A phenylalanine on a loop between helices stood out at this site on protein MIX23, from Endopterygota. Our binder was a nanobody of 118 residues, numbered sequentially along its chain and not by an antibody scheme. Everything said here about binding was inferred from predicted structures, and nothing was measured.

The target: MMICPDFLEFQDNLKKMRILDDKIVYALNTSIPTESFKNKVDATSACQDLHAQIQKGHTERESVIKNCILATAESVKNLKAAKEANPNDFEILKNLKAEQKKLRLLQTEISVEEVIREKTNKLFTEKCRSYFKPDTL

The starting nanobody: QVQLQESGGGLVQAGGSLRLSCAGSGRTSSIHQMAWFRQAPGKEREFVSSITLKVDLTVYRDSVKGRFTIARDNAANAVYLQMNSLKPEDTAVYYCAARLRGEKDGYWGQGTQVTVSS

Predicted starting complex, target first:
Amino acid sequence: MMICPDFLEFQDNLKKMRILDDKIVYALNTSIPTESFKNKVDATSACQDLHAQIQKGHTERESVIKNCILATAESVKNLKAAKEANPNDFEILKNLKAEQKKLRLLQTEISVEEVIREKTNKLFTEKCRSYFKPDTL
Amino acid sequence: QVQLQESGGGLVQAGGSLRLSCAGSGRTSSIHQMAWFRQAPGKEREFVSSITLKVDLTVYRDSVKGRFTIARDNAANAVYLQMNSLKPEDTAVYYCAARLRGEKDGYWGQGTQVTVSS
């Protein structure tokens, strides 16, 4: 069974992982390693490494969010079955309500992640396009 | 105004390690990015690594990832480059560079020679 902590702990961990985007946004807005050196430097190498860091961080966060959603959805499914078997058990009803709320909050984190990811990718493209071509055509 | 001084270069056998240091003087509190570049004879100066100091964001050229580490040395008000698993193709003059907040041009050190023998 996948490990998915309570939502506050999950959110704190996700905030720590999202620090990467804050760092990259700060660096792109204040300096890019190659801009002042472009006539003397392989600017492409720095932008390539930044791109790799962005893609790795976004992929890792997406996986963590999706795995936690899958684990919580399975828990909700099991609690619904337990409720049908024991319809007057208030502990089952309490736990089901809590897990359903957790699932809704996790699904909201998908939308937040998309906004963060779009902002980082847009700024990267704006600052690195003259040094780094997209991998798509 | 910033002045940069590299140190730590020398001769080392392949597979060995060296640690380069770059000490800044002058308006060092205005430095927000420091970097290492290198230049082999007959070649253009190439990017090796950089660090954005406030957030400690590091960037590396692909050929040195996993072997070189850039880090801030708070005690010495300096930046260093730890170079491990050195190869003959790492032979070059290594230059430290700094960019100050709000300035387009960077400041350069004089360079330190690194020679890796096979």

That phenylalanine, the target's Phe37, faced the nanobody's framework and CDR3. CDR2 lay along the target's helices, and CDR1 reached Thr30 and Ser31. Each candidate was made from the best design so far, the parent, and compared with it. Replacements always refer to the nanobody.

## Candidate 1: position 101

We began with Arg101→Met in CDR3, where the arginine had no lasting contact with the target. Predicted affinity turned out higher, and this became the parent. Methionine found no lasting partner either. Elsewhere, the binder's Arg45 met the target's Val41, and its Lys65 lay less closely against the target's Asp49. These contacts did not readily explain the gain.

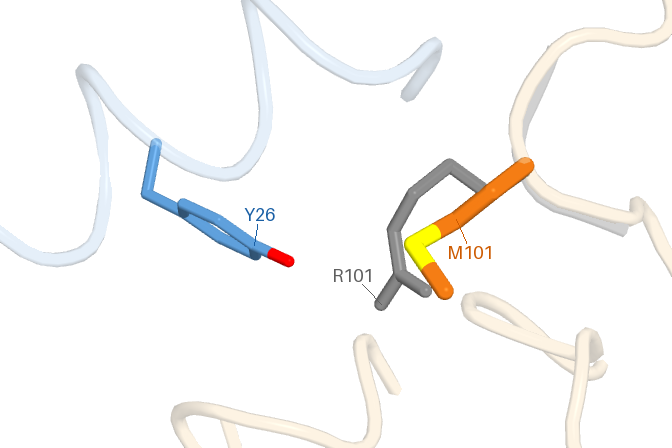
Arg101→Met near the target's Tyr26, with the old side chain gray, the new one orange and target residues blue. Each close-up shows one of several predicted models, with close polar atoms joined by dashes; only those that persist from model to model count as bonds in the text.

## Candidate 2: position 52

Next came Thr52→Asp in CDR2, where threonine rested against the target's Tyr26 and Ala27. In the prediction, this seemed to hurt binding badly, and the parent stayed. The nanobody could not be placed reliably. A carboxylate is costly to strip of water, and this largely nonpolar patch probably offered little in return.

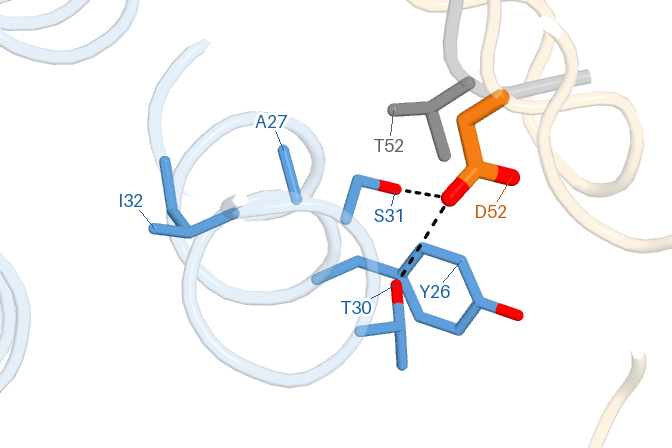
Thr52→Asp with the target's Tyr26, Ala27, Thr30 and Ser31.

## Candidate 3: positions 32, 54 and 106

This candidate combined His32→Phe, Lys54→Ile and Gly106→Thr. In CDR1, His32 had hydrogen-bonded to the target's Ser31 and Thr30 backbone. Lys54 in CDR2 lay against the target's Tyr26, and Gly106 in CDR3 grazed its Phe37. Relative to the parent, the result was a far poorer predicted binder, and it was dropped. No dependable complex emerged. Phenylalanine cannot make histidine's hydrogen bonds, and threonine restricts a backbone that glycine leaves flexible, but neither could be singled out.

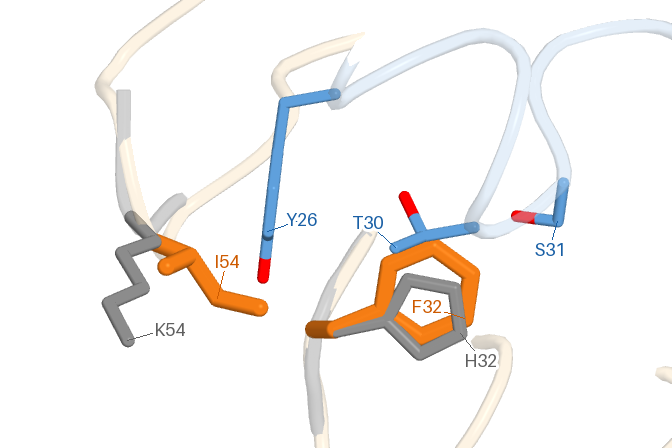
His32→Phe and Lys54→Ile, laid onto the parent's pose, with the target's Tyr26, Thr30 and Ser31.

## Candidate 4: position 33

Gln33→Thr shortened a CDR1 residue that, in this parent, only brushed the target's Ser31 and Ile32. It was predicted to leave binding about the same, so the parent stayed. Threonine hydrogen-bonded to Ser31, while the binder's Arg45 lost the target's Val41. A new hydrogen bond often just replaces one to water, which may be why it bought nothing.

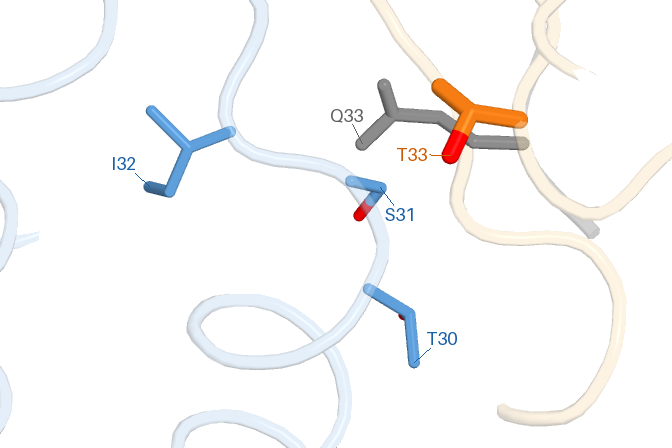
Gln33→Thr with the target's Thr30, Ser31 and Ile32.

## Candidate 5: positions 33, 52 and 59

Here Gln33→Glu came with Thr52→Ile and Val59→Ile. Gln33 had skimmed the target's Ser31 and Ile32, Thr52 had met Tyr26 and Ala27, and Val59 in CDR2 had covered Ala46, Asp49 and Leu50. The computed change in binding was an increase, and all three were carried forward.

Glu33 hydrogen-bonded to the target's Ser31 and touched its Phe37, and both isoleucines kept their predecessors' partners. The binder's His32 reached the target's Tyr26, though framework contacts with the target's Val41 and Ala46 were lost. Extra nonpolar bulk may have filled the helical surface better, but the credit belonged to the set.

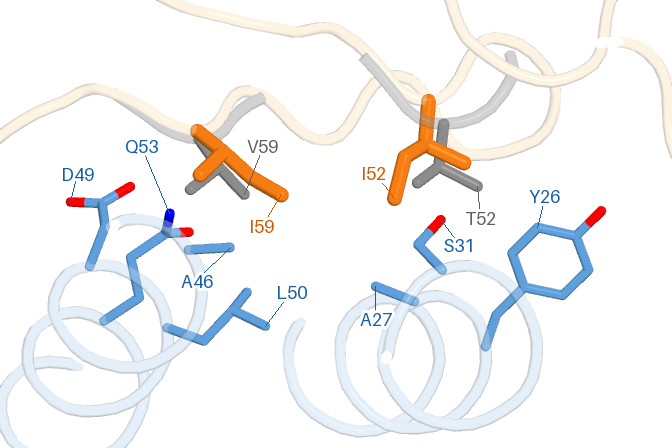
Val59→Ile and Thr52→Ile with the target's Tyr26, Ala27, Ala46, Asp49 and Leu50.

## Candidate 6: position 99

Arg99→Phe replaced a CDR3 arginine that hydrogen-bonded to the target's Ser31 and Thr30 backbone and leaned on its Phe37. Predicted affinity came out essentially unchanged, and we kept the parent. The new ring made no persistent contact. The binder's Ala35 and Phe37 also lost the target's Phe37, and Ile59 lost the target's Asp49. Arginine's contacts apparently contributed less than their appearance suggested.

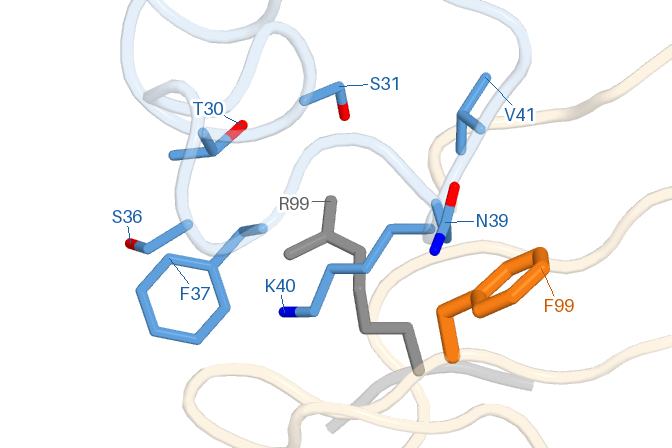
Arg99→Phe with the target's Thr30, Ser31, Ser36 and Phe37.

## Candidate 7: position 57

Leu57→Glu changed a CDR2 leucine that nestled against the target's Lys23 and Ile24. It appeared to do great harm to modelled binding, and was discarded. The prediction gave no trustworthy arrangement. A nearby lysine might invite an acid, but its long stem is nonpolar, and with Ile24 it probably formed a surface better suited to leucine.

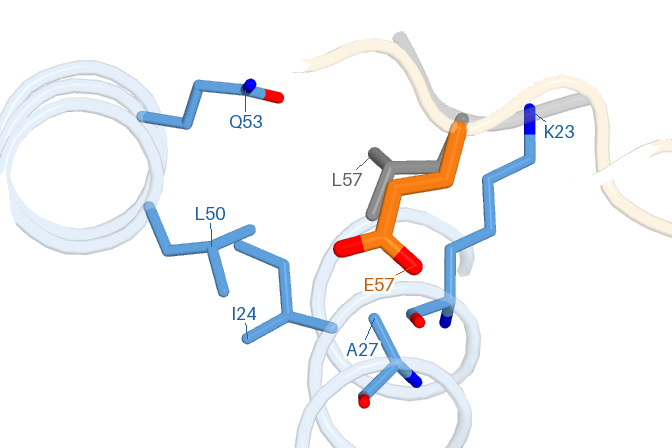
Leu57→Glu, laid onto the parent's pose, with the target's Lys23, Ile24 and Leu50.

## Candidate 8: positions 55, 59 and 101

Val55→Ile, Ile59→Ala and Met101→Leu arrived together. Val55 in CDR2 touched the target's Lys23 and Tyr26, with a backbone hydrogen bond to Lys23. Ile59 covered the target's Ala46, Asp49 and Leu50, and Met101 just reached Tyr26. Compared with the parent, this was a much weaker predicted binder, so the parent stood. Its placement was uncertain. Alanine would leave much of isoleucine's space empty, a plausible cause that was never tested alone.

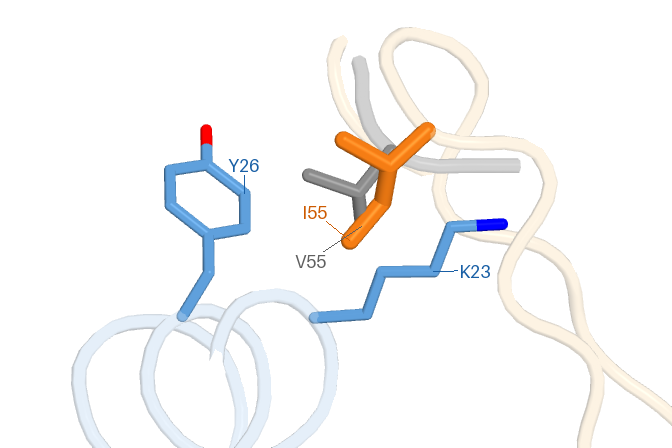
Val55→Ile, laid onto the parent's pose, with the target's Lys23 and Tyr26.

## Candidate 9: positions 57, 97 and 104

The next combination was Leu57→Arg, Ala97→Arg and Lys104→Tyr. Leu57 sat against the target's Lys23 and Ile24. In CDR3, Ala97 touched the target's Phe37, and Lys104 glanced off its Ser36. The set was expected to leave the nanobody a far worse binder, and none of it was kept. No credible complex formed. Either arginine could have forced a long, charged side chain into a nonpolar contact, but this candidate could not apportion the blame.

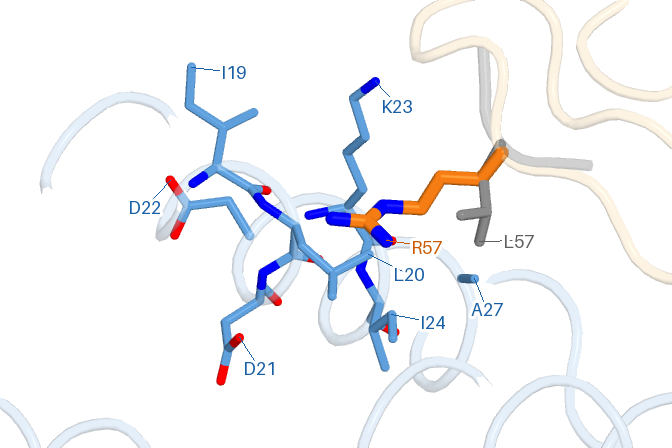
Leu57→Arg, laid onto the parent's pose, with the target's Leu20, Lys23 and Ile24.

## Candidate 10: position 57

Leu57→Asn put a polar side chain of similar size against the target's Lys23 and Ile24. The predicted change in binding was a steep decrease, and leucine stayed. The nanobody found no convincing position. Since asparagine is neutral, the trouble here probably went beyond charge to the loss of nonpolar contact.

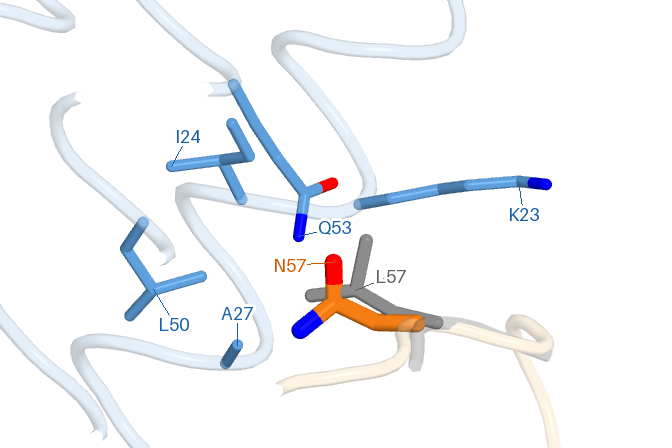
Leu57→Asn, laid onto the parent's pose, with the target's Lys23, Ile24 and Ala27.

## Candidate 11: position 97

Ala97→Leu enlarged a residue that touched the target's Phe37. Computed affinity proved about level, so alanine remained. Leucine made no stable contact, the binder's Ala35 and Phe37 lost that same ring, and Arg99 lost its hydrogen bond to the target's Ser31. The added bulk may have shifted the loop contacts, at little apparent cost.

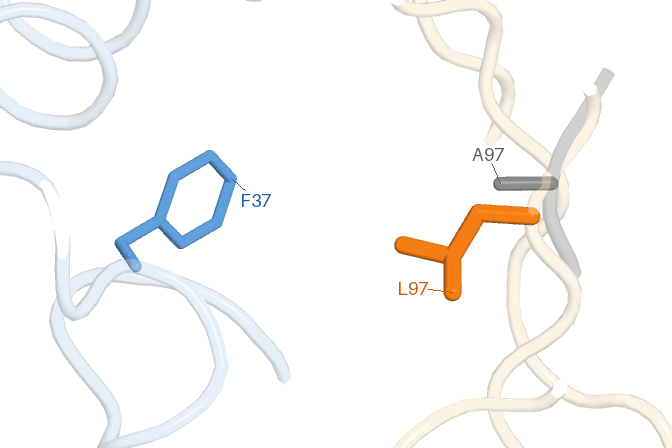
Ala97→Leu beside the target's Phe37.

## Candidate 12: position 57

Now Leu57→Arg came alone, again replacing the contact with the target's Lys23 and Ile24. It seemed to damage predicted binding severely, and the parent was retained. No reliable complex was found, so this replacement could by itself account for candidate 9. Repulsion from Lys23 may have contributed, but lost nonpolar contact best fitted glutamate, asparagine and arginine together.

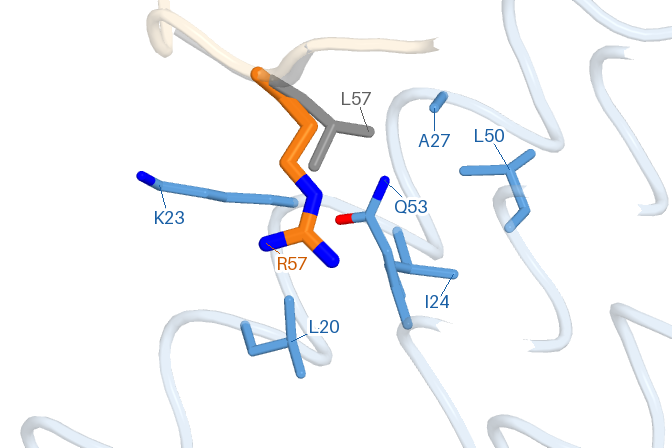
Leu57→Arg, laid onto the parent's pose, with the target's Lys23, Ile24 and Leu50.

## Candidate 13: position 97

Ala97→Ser added a hydroxyl to the methyl group that met the target's Phe37. Relative to the parent, this gave a roughly equivalent predicted binder, and it was not adopted. Serine held no regular contact, and the binder's Ala35, Phe37 and Arg99 all lost the target's ring. As with leucine, those contacts seemed to carry little weight.

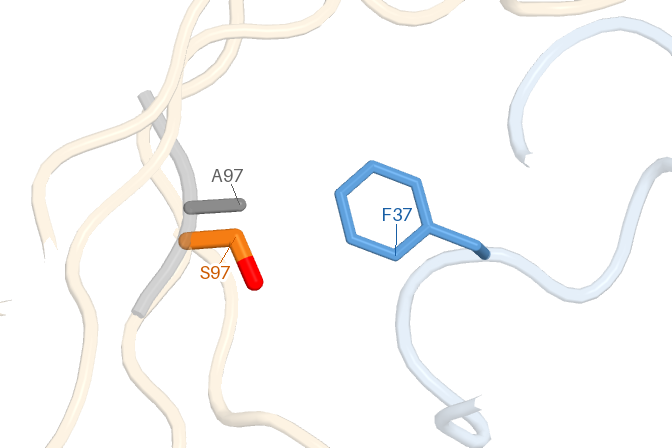
Ala97→Ser beside the target's Phe37.

## Candidate 14: position 32

His32→Asp replaced a histidine that lay against the target's Tyr26 and Thr30 and hydrogen-bonded to Thr30 and Ser31. It was predicted to leave the nanobody a better binder, and it became the parent. Aspartate gave up Thr30 and Ser31, staying against Tyr26 and hydrogen-bonding to it. The binder's Arg99 also lost its bond to Ser31. A polar side chain without histidine's ring may have fitted more comfortably here.

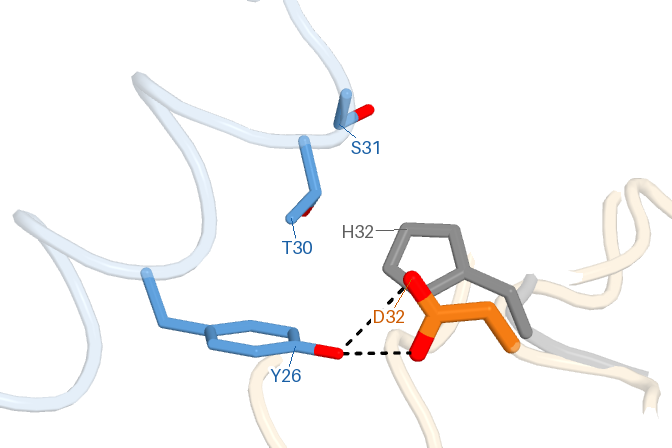
His32→Asp with the target's Tyr26, Thr30 and Ser31.

## Candidate 15: position 32

Asp32→Gln exchanged the acid bonded to the target's Tyr26 for a longer, neutral amide. The computed change in binding was negligible, and aspartate stayed. Glutamine made only fleeting contact with the target's Tyr26 and Thr30. So neither the charge nor that hydrogen bond seemed essential, and the earlier gain may have come from removing histidine.

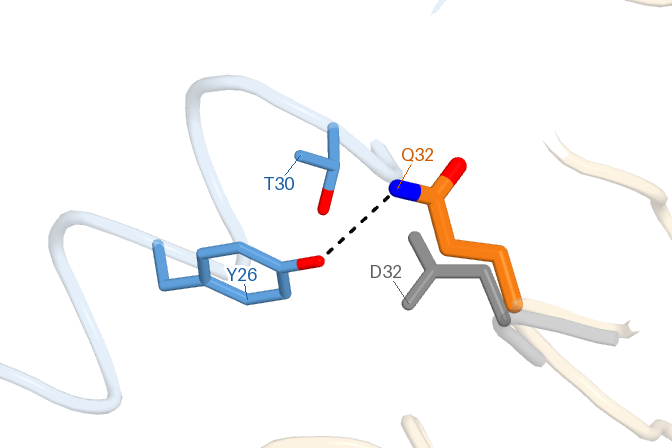
Asp32→Gln with the target's Tyr26 and Thr30.

## Candidate 16: positions 33, 52 and 57

This candidate joined Glu33→Arg, Ile52→His and Leu57→Met. Glu33 had a hydrogen bond to the target's Ser31, a contact with its Phe37 and, in this parent, a salt bridge to its Lys38. Ile52 lay against the target's Tyr26 and Ala27, and Leu57 against Lys23 and Ile24. Predicted affinity turned out far lower, and the parent stayed. The complex could not be modelled with confidence. Reversing the charge near Lys38, or putting a polar ring at 52, could have been responsible. Methionine's own effect remained unknown.

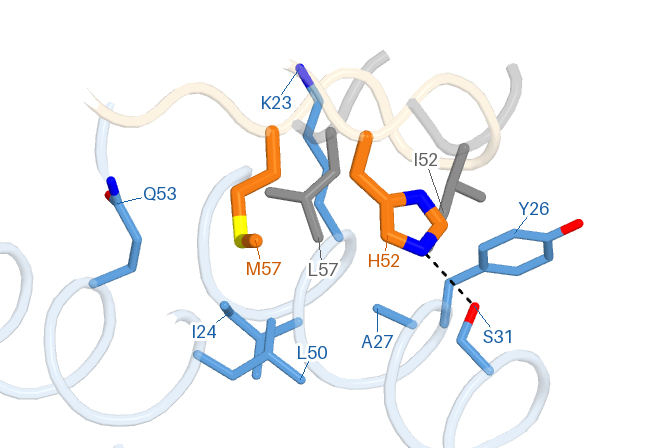
Leu57→Met and Ile52→His with the target's Lys23, Ile24, Tyr26 and Ala27.

## What the target wanted

The best design was candidate 14, carrying His32→Asp, Gln33→Glu, Thr52→Ile, Val59→Ile and Arg101→Met. It was predicted to bind far better than the start, with a confidently modelled interface.

Its sequence: QVQLQESGGGLVQAGGSLRLSCAGSGRTSSIDEMAWFRQAPGKEREFVSSIILKVDLTIYRDSVKGRFTIARDNAANAVYLQMNSLKPEDTAVYYCAARLMGEKDGYWGQGTQVTVSS

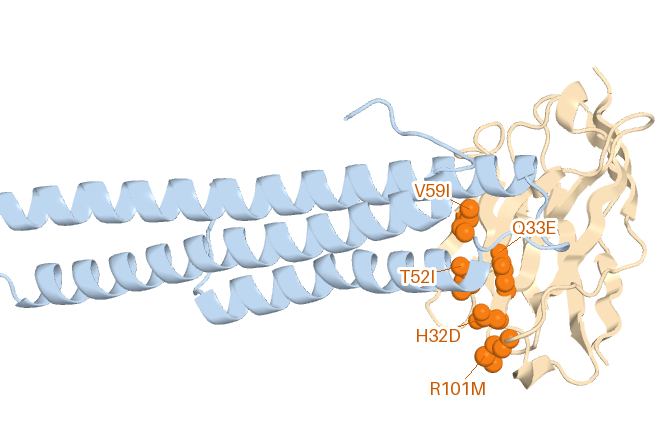
The whole final complex, with the target pale blue, the nanobody pale orange and side chains that differ from the start as orange spheres.

Above all, the predictions favored nonpolar CDR2 side chains against the target's helices: leucine at 57 on Lys23 and Ile24, isoleucine at 52 on Tyr26 and Ala27, and isoleucine at 59 on Ala46, Asp49 and Leu50. The isoleucines, however, won only together with Glu33. The binder's Val55, Thr58 and Tyr60 added backbone hydrogen bonds, and its Lys65 a salt bridge to the target's Asp49, though none was tested alone.

In CDR1, the predictions favored aspartate or glutamine at 32, beside the target's Tyr26, and were compatible with glutamate at 33, near its Ser31 and Lys38. In CDR3, they preferred methionine to arginine at 101, for unclear reasons, and tolerated some variety at 97 and 99, despite the prominence of the target's Phe37. What they most clearly advised against was aspartate at 52, and a charged or polar side chain at 57.